Biochemist: The target is the bacterial toxin RelE: MKVIVRAKAKDDIDDLFAWIAKDNSTVAIKMVVNVHAHINRLETDGLAHMGHAGTVAGTLELVVYPYIIVYKVYERREIVIISVVHGARNR

The starting nanobody, numbered sequentially along its chain, is: QVQLQESGGGLVQAGGSLRLSCAASGRISRLPLMGWFRQAPGKEREFVAAVYGSRGSTYYADSVKGRFTISRDNAKNTVFLQMNSLKPEDTAVYYCAGIYWEDEDDDYRTDLYWGKGTQVTVSS

The two are predicted to dock like this:
Amino acid sequence: MKVIVRAKAKDDIDDLFAWIAKDNSTVAIKMVVNVHAHINRLETDGLAHMGHAGTVAGTLELVVYPYIIVYKVYERREIVIISVVHGARNR
Amino acid sequence: QVQLQESGGGLVQAGGSLRLSCAASGRISRLPLMGWFRQAPGKEREFVAAVYGSRGSTYYADSVKGRFTISRDNAKNTVFLQMNSLKPEDTAVYYCAGIYWEDEDDDYRTDLYWGKGTQVTVSS
């Protein structure tokens, strides 16, 4: 399984790091590693569809509280990470 | 593929020092994060220290600030953790972690790599 990260998703990860690091750089590092760990799990056999159906048709969402990884699975060989966004307010 | 190899672990008395190293090898273009995590028996893996970003800024867990120093040798793709004033609670398996990024047209590839770990035991 091949994982591709769109430029927006990479920018989102940079942005969440910068935002969190203003208050707590340890938490910022841990979040970046945790996001990457969840992306890496999507490469594991049988785990590409472990996210919930996304709000945009054809997308999946994997929660890494308080963030959401928005991705799409293209045939069983490729996963595209579209964005990493802050989750809903009551999270 | 990237491979991470830790070394420098061992047994040391409280108050002592150890220096860990982690060498990255394989197909390496960029490793924007290299760092250390540790795991004591029955506990979750916790962050210790990292070098992150294009400027190579360093970050530390509160529990190790002032005692541990992380540094990076970019020429050898190696990161070091100098651990001073060691305490029994620093006893753990220390894992090296690396985040890899590579340009692919207008997009990117990324992976997270972990080393196999090196045991650090601090006796009282």

How does it sit?

Structural biologist: Its CDR2 and framework aromatics cover a helical patch around RelE's Phe17, Ile29 and Val33, while CDR3 reaches past the target's His36 to its N-terminal strand. All structures and outcomes here are model predictions, untested by experiment.

Biochemist: Take the nanobody with arginine in place of Tyr59, glutamate in place of Ile99 and tyrosine in place of Arg109.

Structural biologist: Tyr59 rests against RelE's Phe17, Ser25 and Ile29, Ile99 against Val33 and His36, and Arg109 against the like-charged Lys2. Predicted binding is sharply reduced, with no reliable placement. Burying charges against nonpolar surface may be responsible.

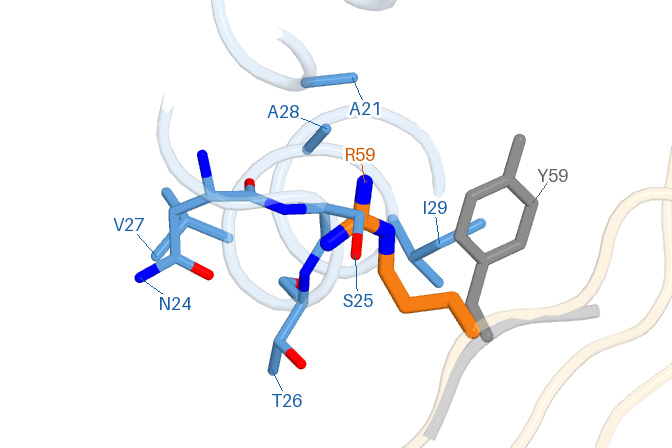
Arginine in place of Tyr59, overlaid near RelE's Ser25 and Ile29, with old side chains gray, new ones orange and target residues blue. Only one of the repeated predictions is pictured each time, with dashes for its possible hydrogen bonds; the description keeps to bonds found in a majority of the models.

Biochemist: What about aspartate in place of Tyr52, alanine in place of Tyr59 and tyrosine in place of Asp107?

Structural biologist: Both CDR2 tyrosines cover RelE's Phe17 and Ile29, with Tyr52 also reaching Val32; Asp107 meets Ile4 and Arg6. The variant scores far below the parent sequence and finds no dependable pose, perhaps because that patch loses both rings.

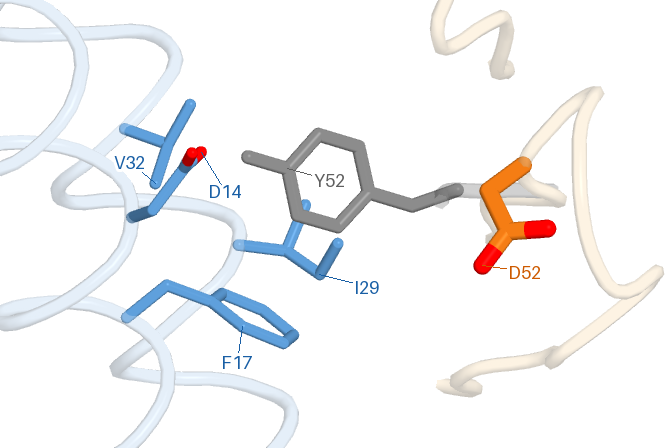
Aspartate in place of Tyr52, overlaid near RelE's Phe17 and Val32.

Biochemist: And phenylalanine in place of Leu33, arginine in place of Tyr59, methionine in place of Arg109 and glutamine in place of Thr110?

Structural biologist: Leu33 and Tyr59 share RelE's Ile29, Arg109 adjoins Lys2, and Thr110 touches Val5 and hydrogen-bonds to His36. This comes out far behind in the prediction, its placement uncertain. Arginine at 59 is again a suspect, though never tried alone.

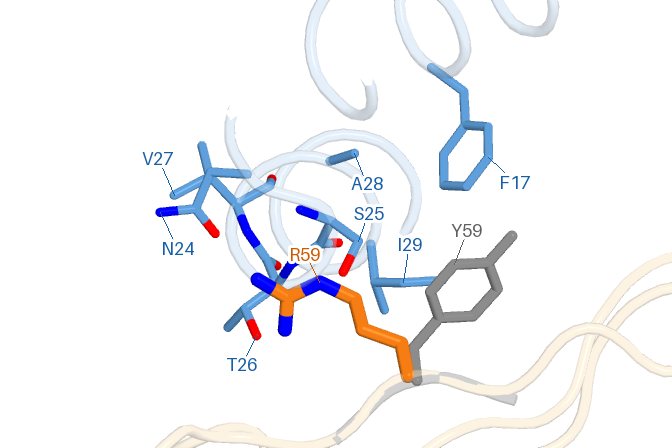
Arginine in place of Tyr59, overlaid near RelE's Phe17 and Ile29.

Biochemist: Phenylalanine in place of Tyr108?

Structural biologist: Tyr108 pairs its backbone with RelE's Val5 and lies against Ala7 and Lys10. Predicted binding is essentially unchanged. Phenylalanine keeps those contacts, so the hydroxyl seems dispensable. Tyrosine stays.

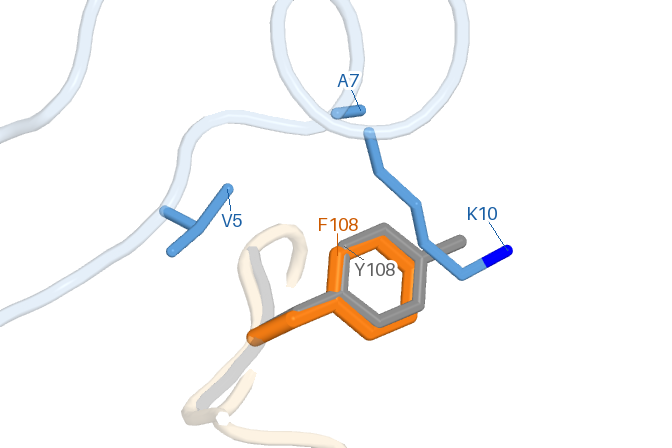
Phenylalanine in place of Tyr108, beside RelE's Val5, Ala7 and Lys10.

Biochemist: Suppose that mutation comes with proline in place of Asp107, isoleucine in place of Thr110 and tryptophan in place of Asp111.

Structural biologist: This CDR3 stretch runs along RelE's Ile4 to Ala7, with Thr110 bonded to His36 and Asp111 near Glu43. The combination is predicted to impair binding severely, leaving no trustworthy pose. Since phenylalanine alone is tolerated, the others probably distort or crowd the loop.

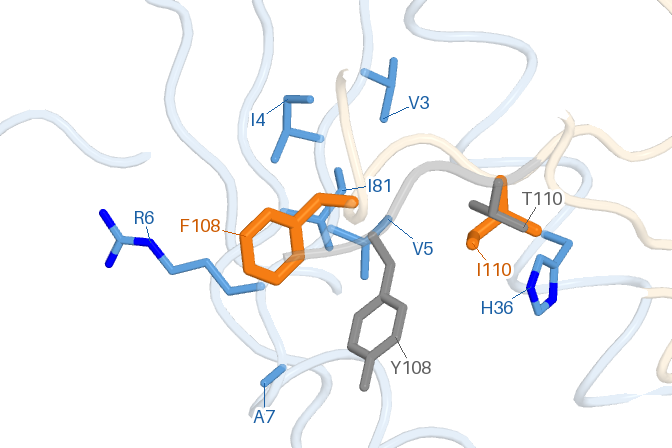
Phenylalanine in place of Tyr108 and isoleucine in place of Thr110, overlaid near RelE's Val5 and His36.

Biochemist: How about phenylalanine in place of Tyr52, glutamine in place of Asp107 and lysine in place of Arg109?

Structural biologist: The originals contact RelE's Phe17 patch, Ile4 and Arg6, and Lys2, respectively. The variant scores far lower and cannot be placed reliably. The contacts don't explain so large a drop from such mild mutations.

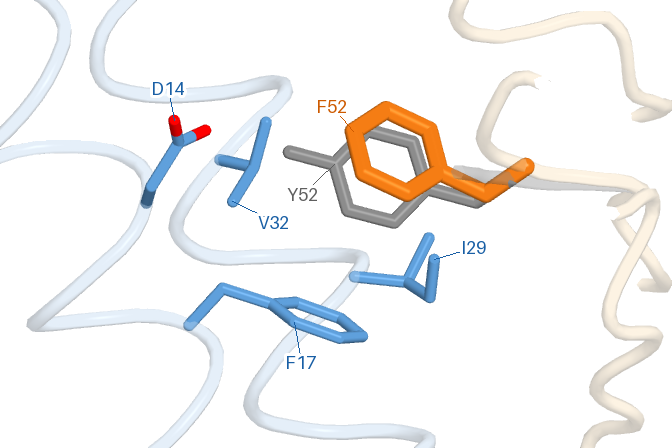
Phenylalanine in place of Tyr52, overlaid near RelE's Phe17 and Ile29.

Biochemist: Consider glycine in place of Ala50, serine in place of Tyr52, leucine in place of Ile99 and asparagine in place of Asp111.

Structural biologist: Ala50 and Tyr52 touch RelE's Ile29, Ile99 touches Val33 and His36, and Asp111 faces Glu43. Predicted binding falls steeply, and the pose is unresolved. Shrinking both CDR2 residues may leave Ile29 poorly covered.

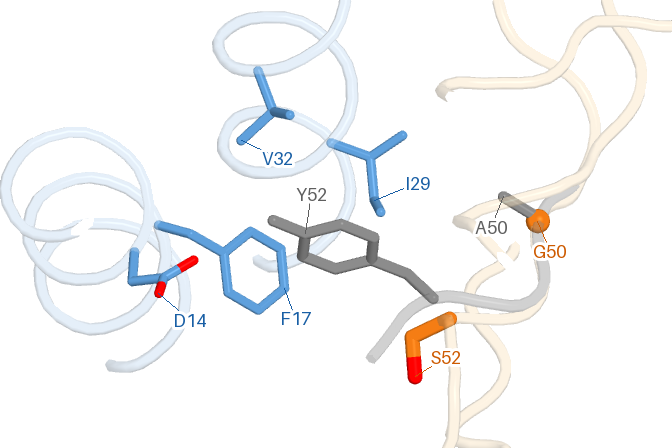
Serine in place of Tyr52 and glycine in place of Ala50, overlaid near RelE's Phe17 and Ile29.

Biochemist: And valine in place of Tyr52, leucine in place of Ile99, alanine in place of Asp107 and leucine in place of Tyr108?

Structural biologist: Tyr52 and Ile99 sit on RelE's helices, Asp107 and Tyr108 along its strand. The variant comes out behind in the prediction. It docks differently, with none of these positions holding a lasting contact, suggesting that nonpolar character without the matching shape is insufficient.

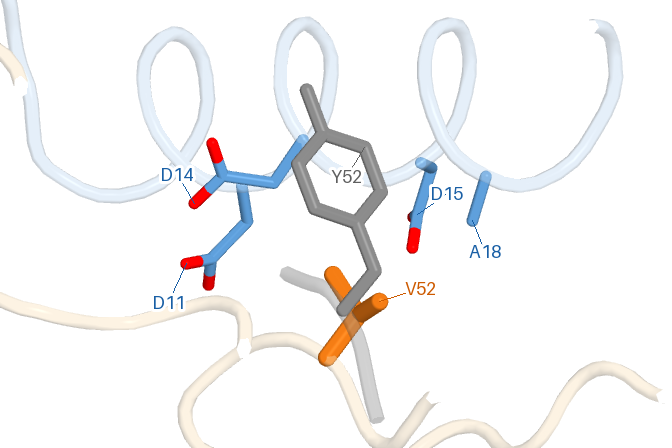
Valine in place of Tyr52, with the parent overlaid on the variant's pose, near RelE's Asp14 and Asp15.

Biochemist: Phenylalanine in place of Tyr100?

Structural biologist: This CDR3 tyrosine makes no consistent contact with RelE. Predicted binding is improved, and the variant becomes the parent sequence. Phenylalanine also stays off the target, but the nanobody's Glu104 now touches RelE's Ile4, so the loop may settle differently.

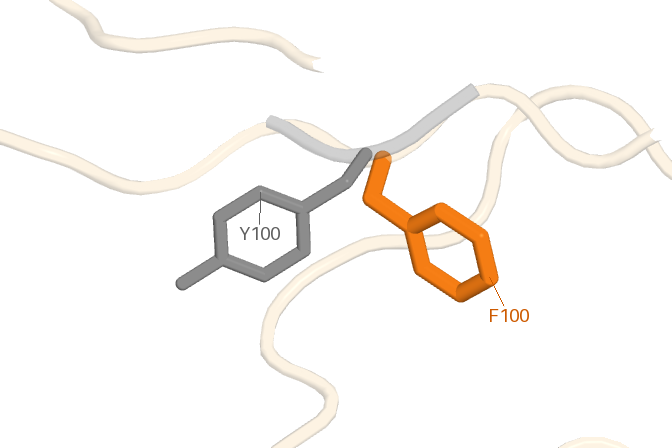
Phenylalanine in place of Tyr100, with no target residue close enough to draw.

Biochemist: Glycine in place of Asp107?

Structural biologist: Asp107 leans on RelE's Ile4 and Arg6. The variant scores about level, so aspartate stays. Glycine only grazes Ile4 and Val5, and the nanobody's Leu112 loses the target's His36. The aspartate side chain apparently contributes little overall.

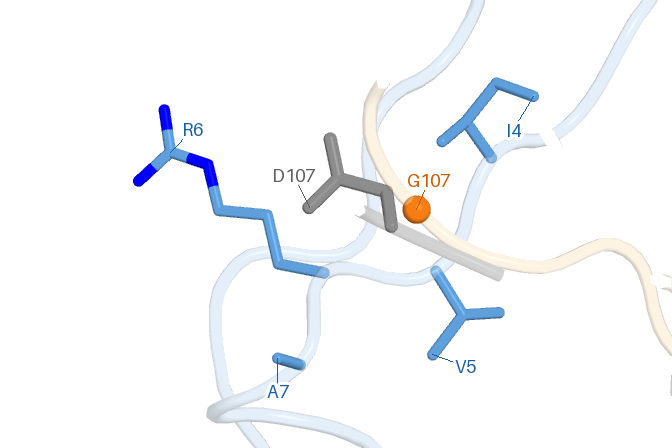
Glycine in place of Asp107, beside RelE's Ile4 and Arg6.

Biochemist: Glutamine in place of Leu112?

Structural biologist: Leu112, late in CDR3, nestles against RelE's Val33, His36 and Ala37. The mutation is predicted to impair binding greatly. Glutamine hydrogen-bonds to Val33's backbone, but the packing disappears, and the nanobody also loses contacts with Val32, Ile13 and Ile4. A polar bond seems a poor exchange for this hydrophobic anchor.

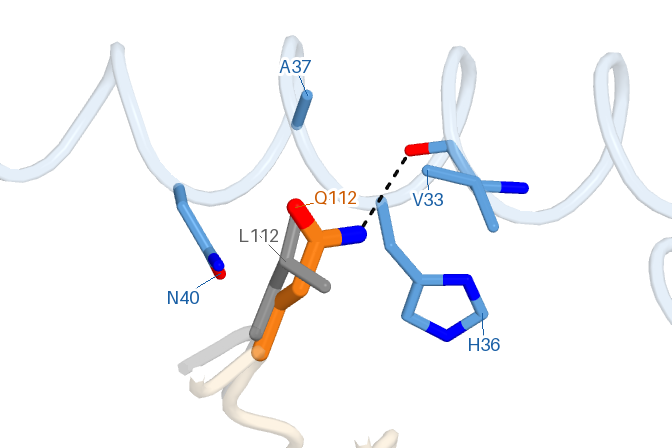
Glutamine in place of Leu112, beside RelE's Val33, His36 and Ala37.

Biochemist: Asparagine in place of Tyr52?

Structural biologist: The ring spans RelE's Phe17, Ile29 and Val32. Predicted binding is reduced. The nanobody adopts another pose, with asparagine hydrogen-bonding to the target's Asp15. Presumably a small polar side chain cannot hold the hydrophobic patch.

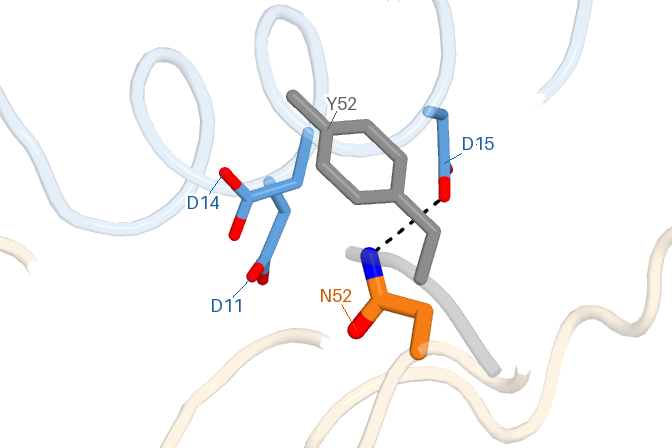
Asparagine in place of Tyr52, with the parent overlaid on the variant's pose, near RelE's Asp15.

Biochemist: What of glycine in place of Ser29, lysine in place of Pro32 and histidine in place of Asp111?

Structural biologist: Neither CDR1 residue regularly touches RelE, while Asp111 sits near the like-charged Glu43. This comes out ahead in the prediction, and all three carry forward. Lys32 forms a salt bridge with the target's Asp14, despite nearby Lys10, and His111 hydrogen-bonds to Glu43. Better charge matching is a plausible reason, though no mutation is isolated.

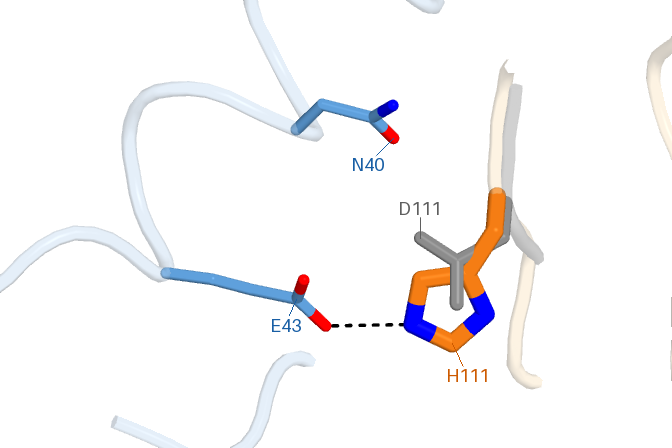
Histidine in place of Asp111, beside RelE's Asn40 and Glu43.

Biochemist: Serine in place of Arg30?

Structural biologist: This CDR1 arginine has no persistent target partner. Predicted binding hardly moves, and the parent sequence stands. Serine finds no partner either, consistent with a peripheral position, though the nanobody's Glu104 slips off RelE's Ile4.

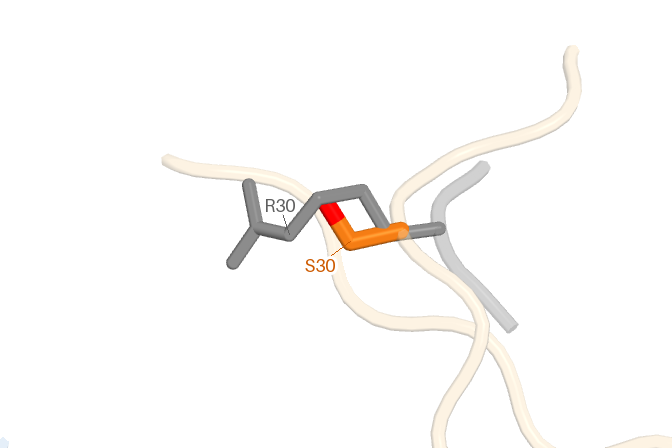
Serine in place of Arg30, with no target residue close enough to draw.

Biochemist: Then aspartate in place of Ala50, valine in place of Ile99, asparagine in place of Tyr108 and tyrosine in place of Arg109?

Structural biologist: Ala50 meets RelE's Ile29; Ile99 now spans Val32, Val33 and His36; Tyr108 covers Ala7 and Lys10; Arg109 touches Lys2 and Ile4. The variant scores far below the parent sequence. Asp50 puts charge against Ile29, Val99 retains only His36, Asn108 trades packing for a hydrogen bond to Lys10, and Tyr109 just brushes Val3. Glu104's salt bridge to the target's Lys2 also goes. These losses probably add up.

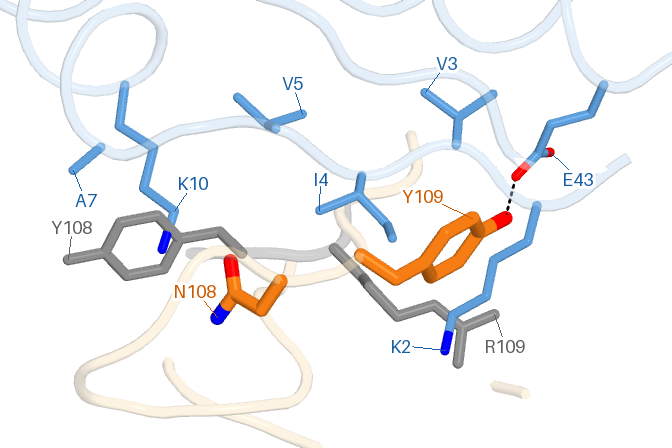
Tyrosine in place of Arg109 and asparagine in place of Tyr108, near RelE's Lys2, Val5 and Lys10.

Biochemist: And isoleucine in place of Leu31, leucine in place of Trp101, glycine in place of Asp105 and alanine in place of Thr110?

Structural biologist: Leu31 and Asp105 lack regular target contacts. Trp101 touches RelE's Val5, Lys10 and His36, and Thr110 hydrogen-bonds to His36. Predicted binding is improved, and all four are kept. Leu101 retains only Lys10, Ala110's backbone bonds to Asn40, and the nanobody's Lys32 gains a hydrogen bond to His36. Smaller side chains may make room around that histidine, but individual effects cannot be separated.

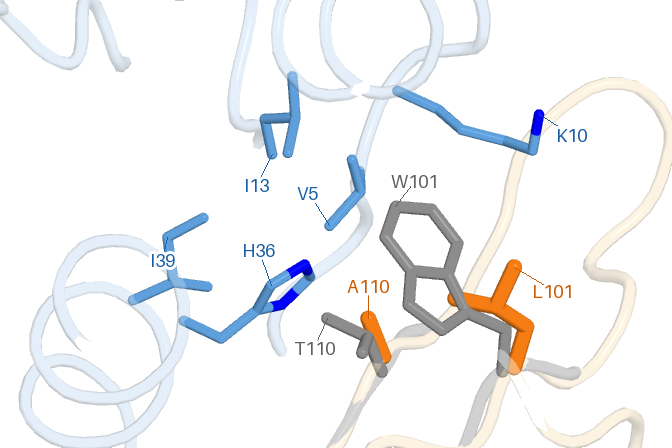
Alanine in place of Thr110 and leucine in place of Trp101, near RelE's Lys10 and His36.

Biochemist: Which design is best overall?

Structural biologist: That last variant, which scores far above the start and has a confidently predicted interface: QVQLQESGGGLVQAGGSLRLSCAASGRIGRIKLMGWFRQAPGKEREFVAAVYGSRGSTYYADSVKGRFTISRDNAKNTVFLQMNSLKPEDTAVYYCAGIFLEDEGDDYRAHLYWGKGTQVTVSS

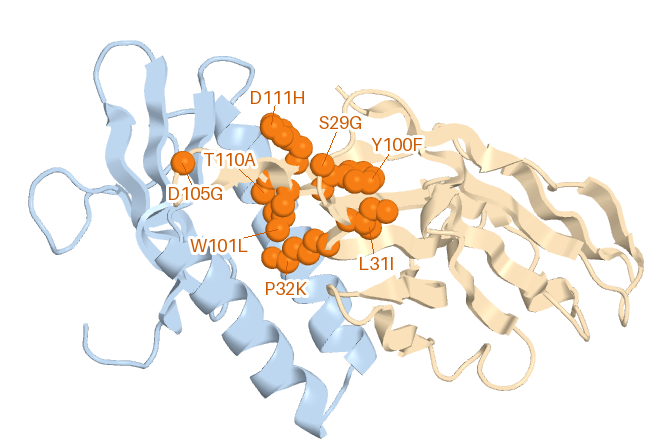
The final complex, with RelE pale blue, the nanobody pale orange and side chains that differ from the start as orange spheres.

Biochemist: So what does RelE want from a binder?

Structural biologist: The predictions favor hydrophobic cover over its Phe17, Ile29, Val32 and Val33, supplied by the nanobody's Tyr52, Tyr59, Ile99, Leu112 and framework aromatics. Single mutations support Tyr52 and Leu112 most directly. Along the target's strand, the favored designs keep backbone pairing to Val5, an aromatic at binder position 108 and Glu104 opposite Lys2.

Around the edges, they favor Lys32 facing RelE's Asp14 and His111 facing Glu43, with smaller residues at binder positions 101 and 110, although these gains come in groups. Phenylalanine at 100 appears to help indirectly. They disfavor small polar or charged side chains on the hydrophobic patch, even where those gain a hydrogen bond.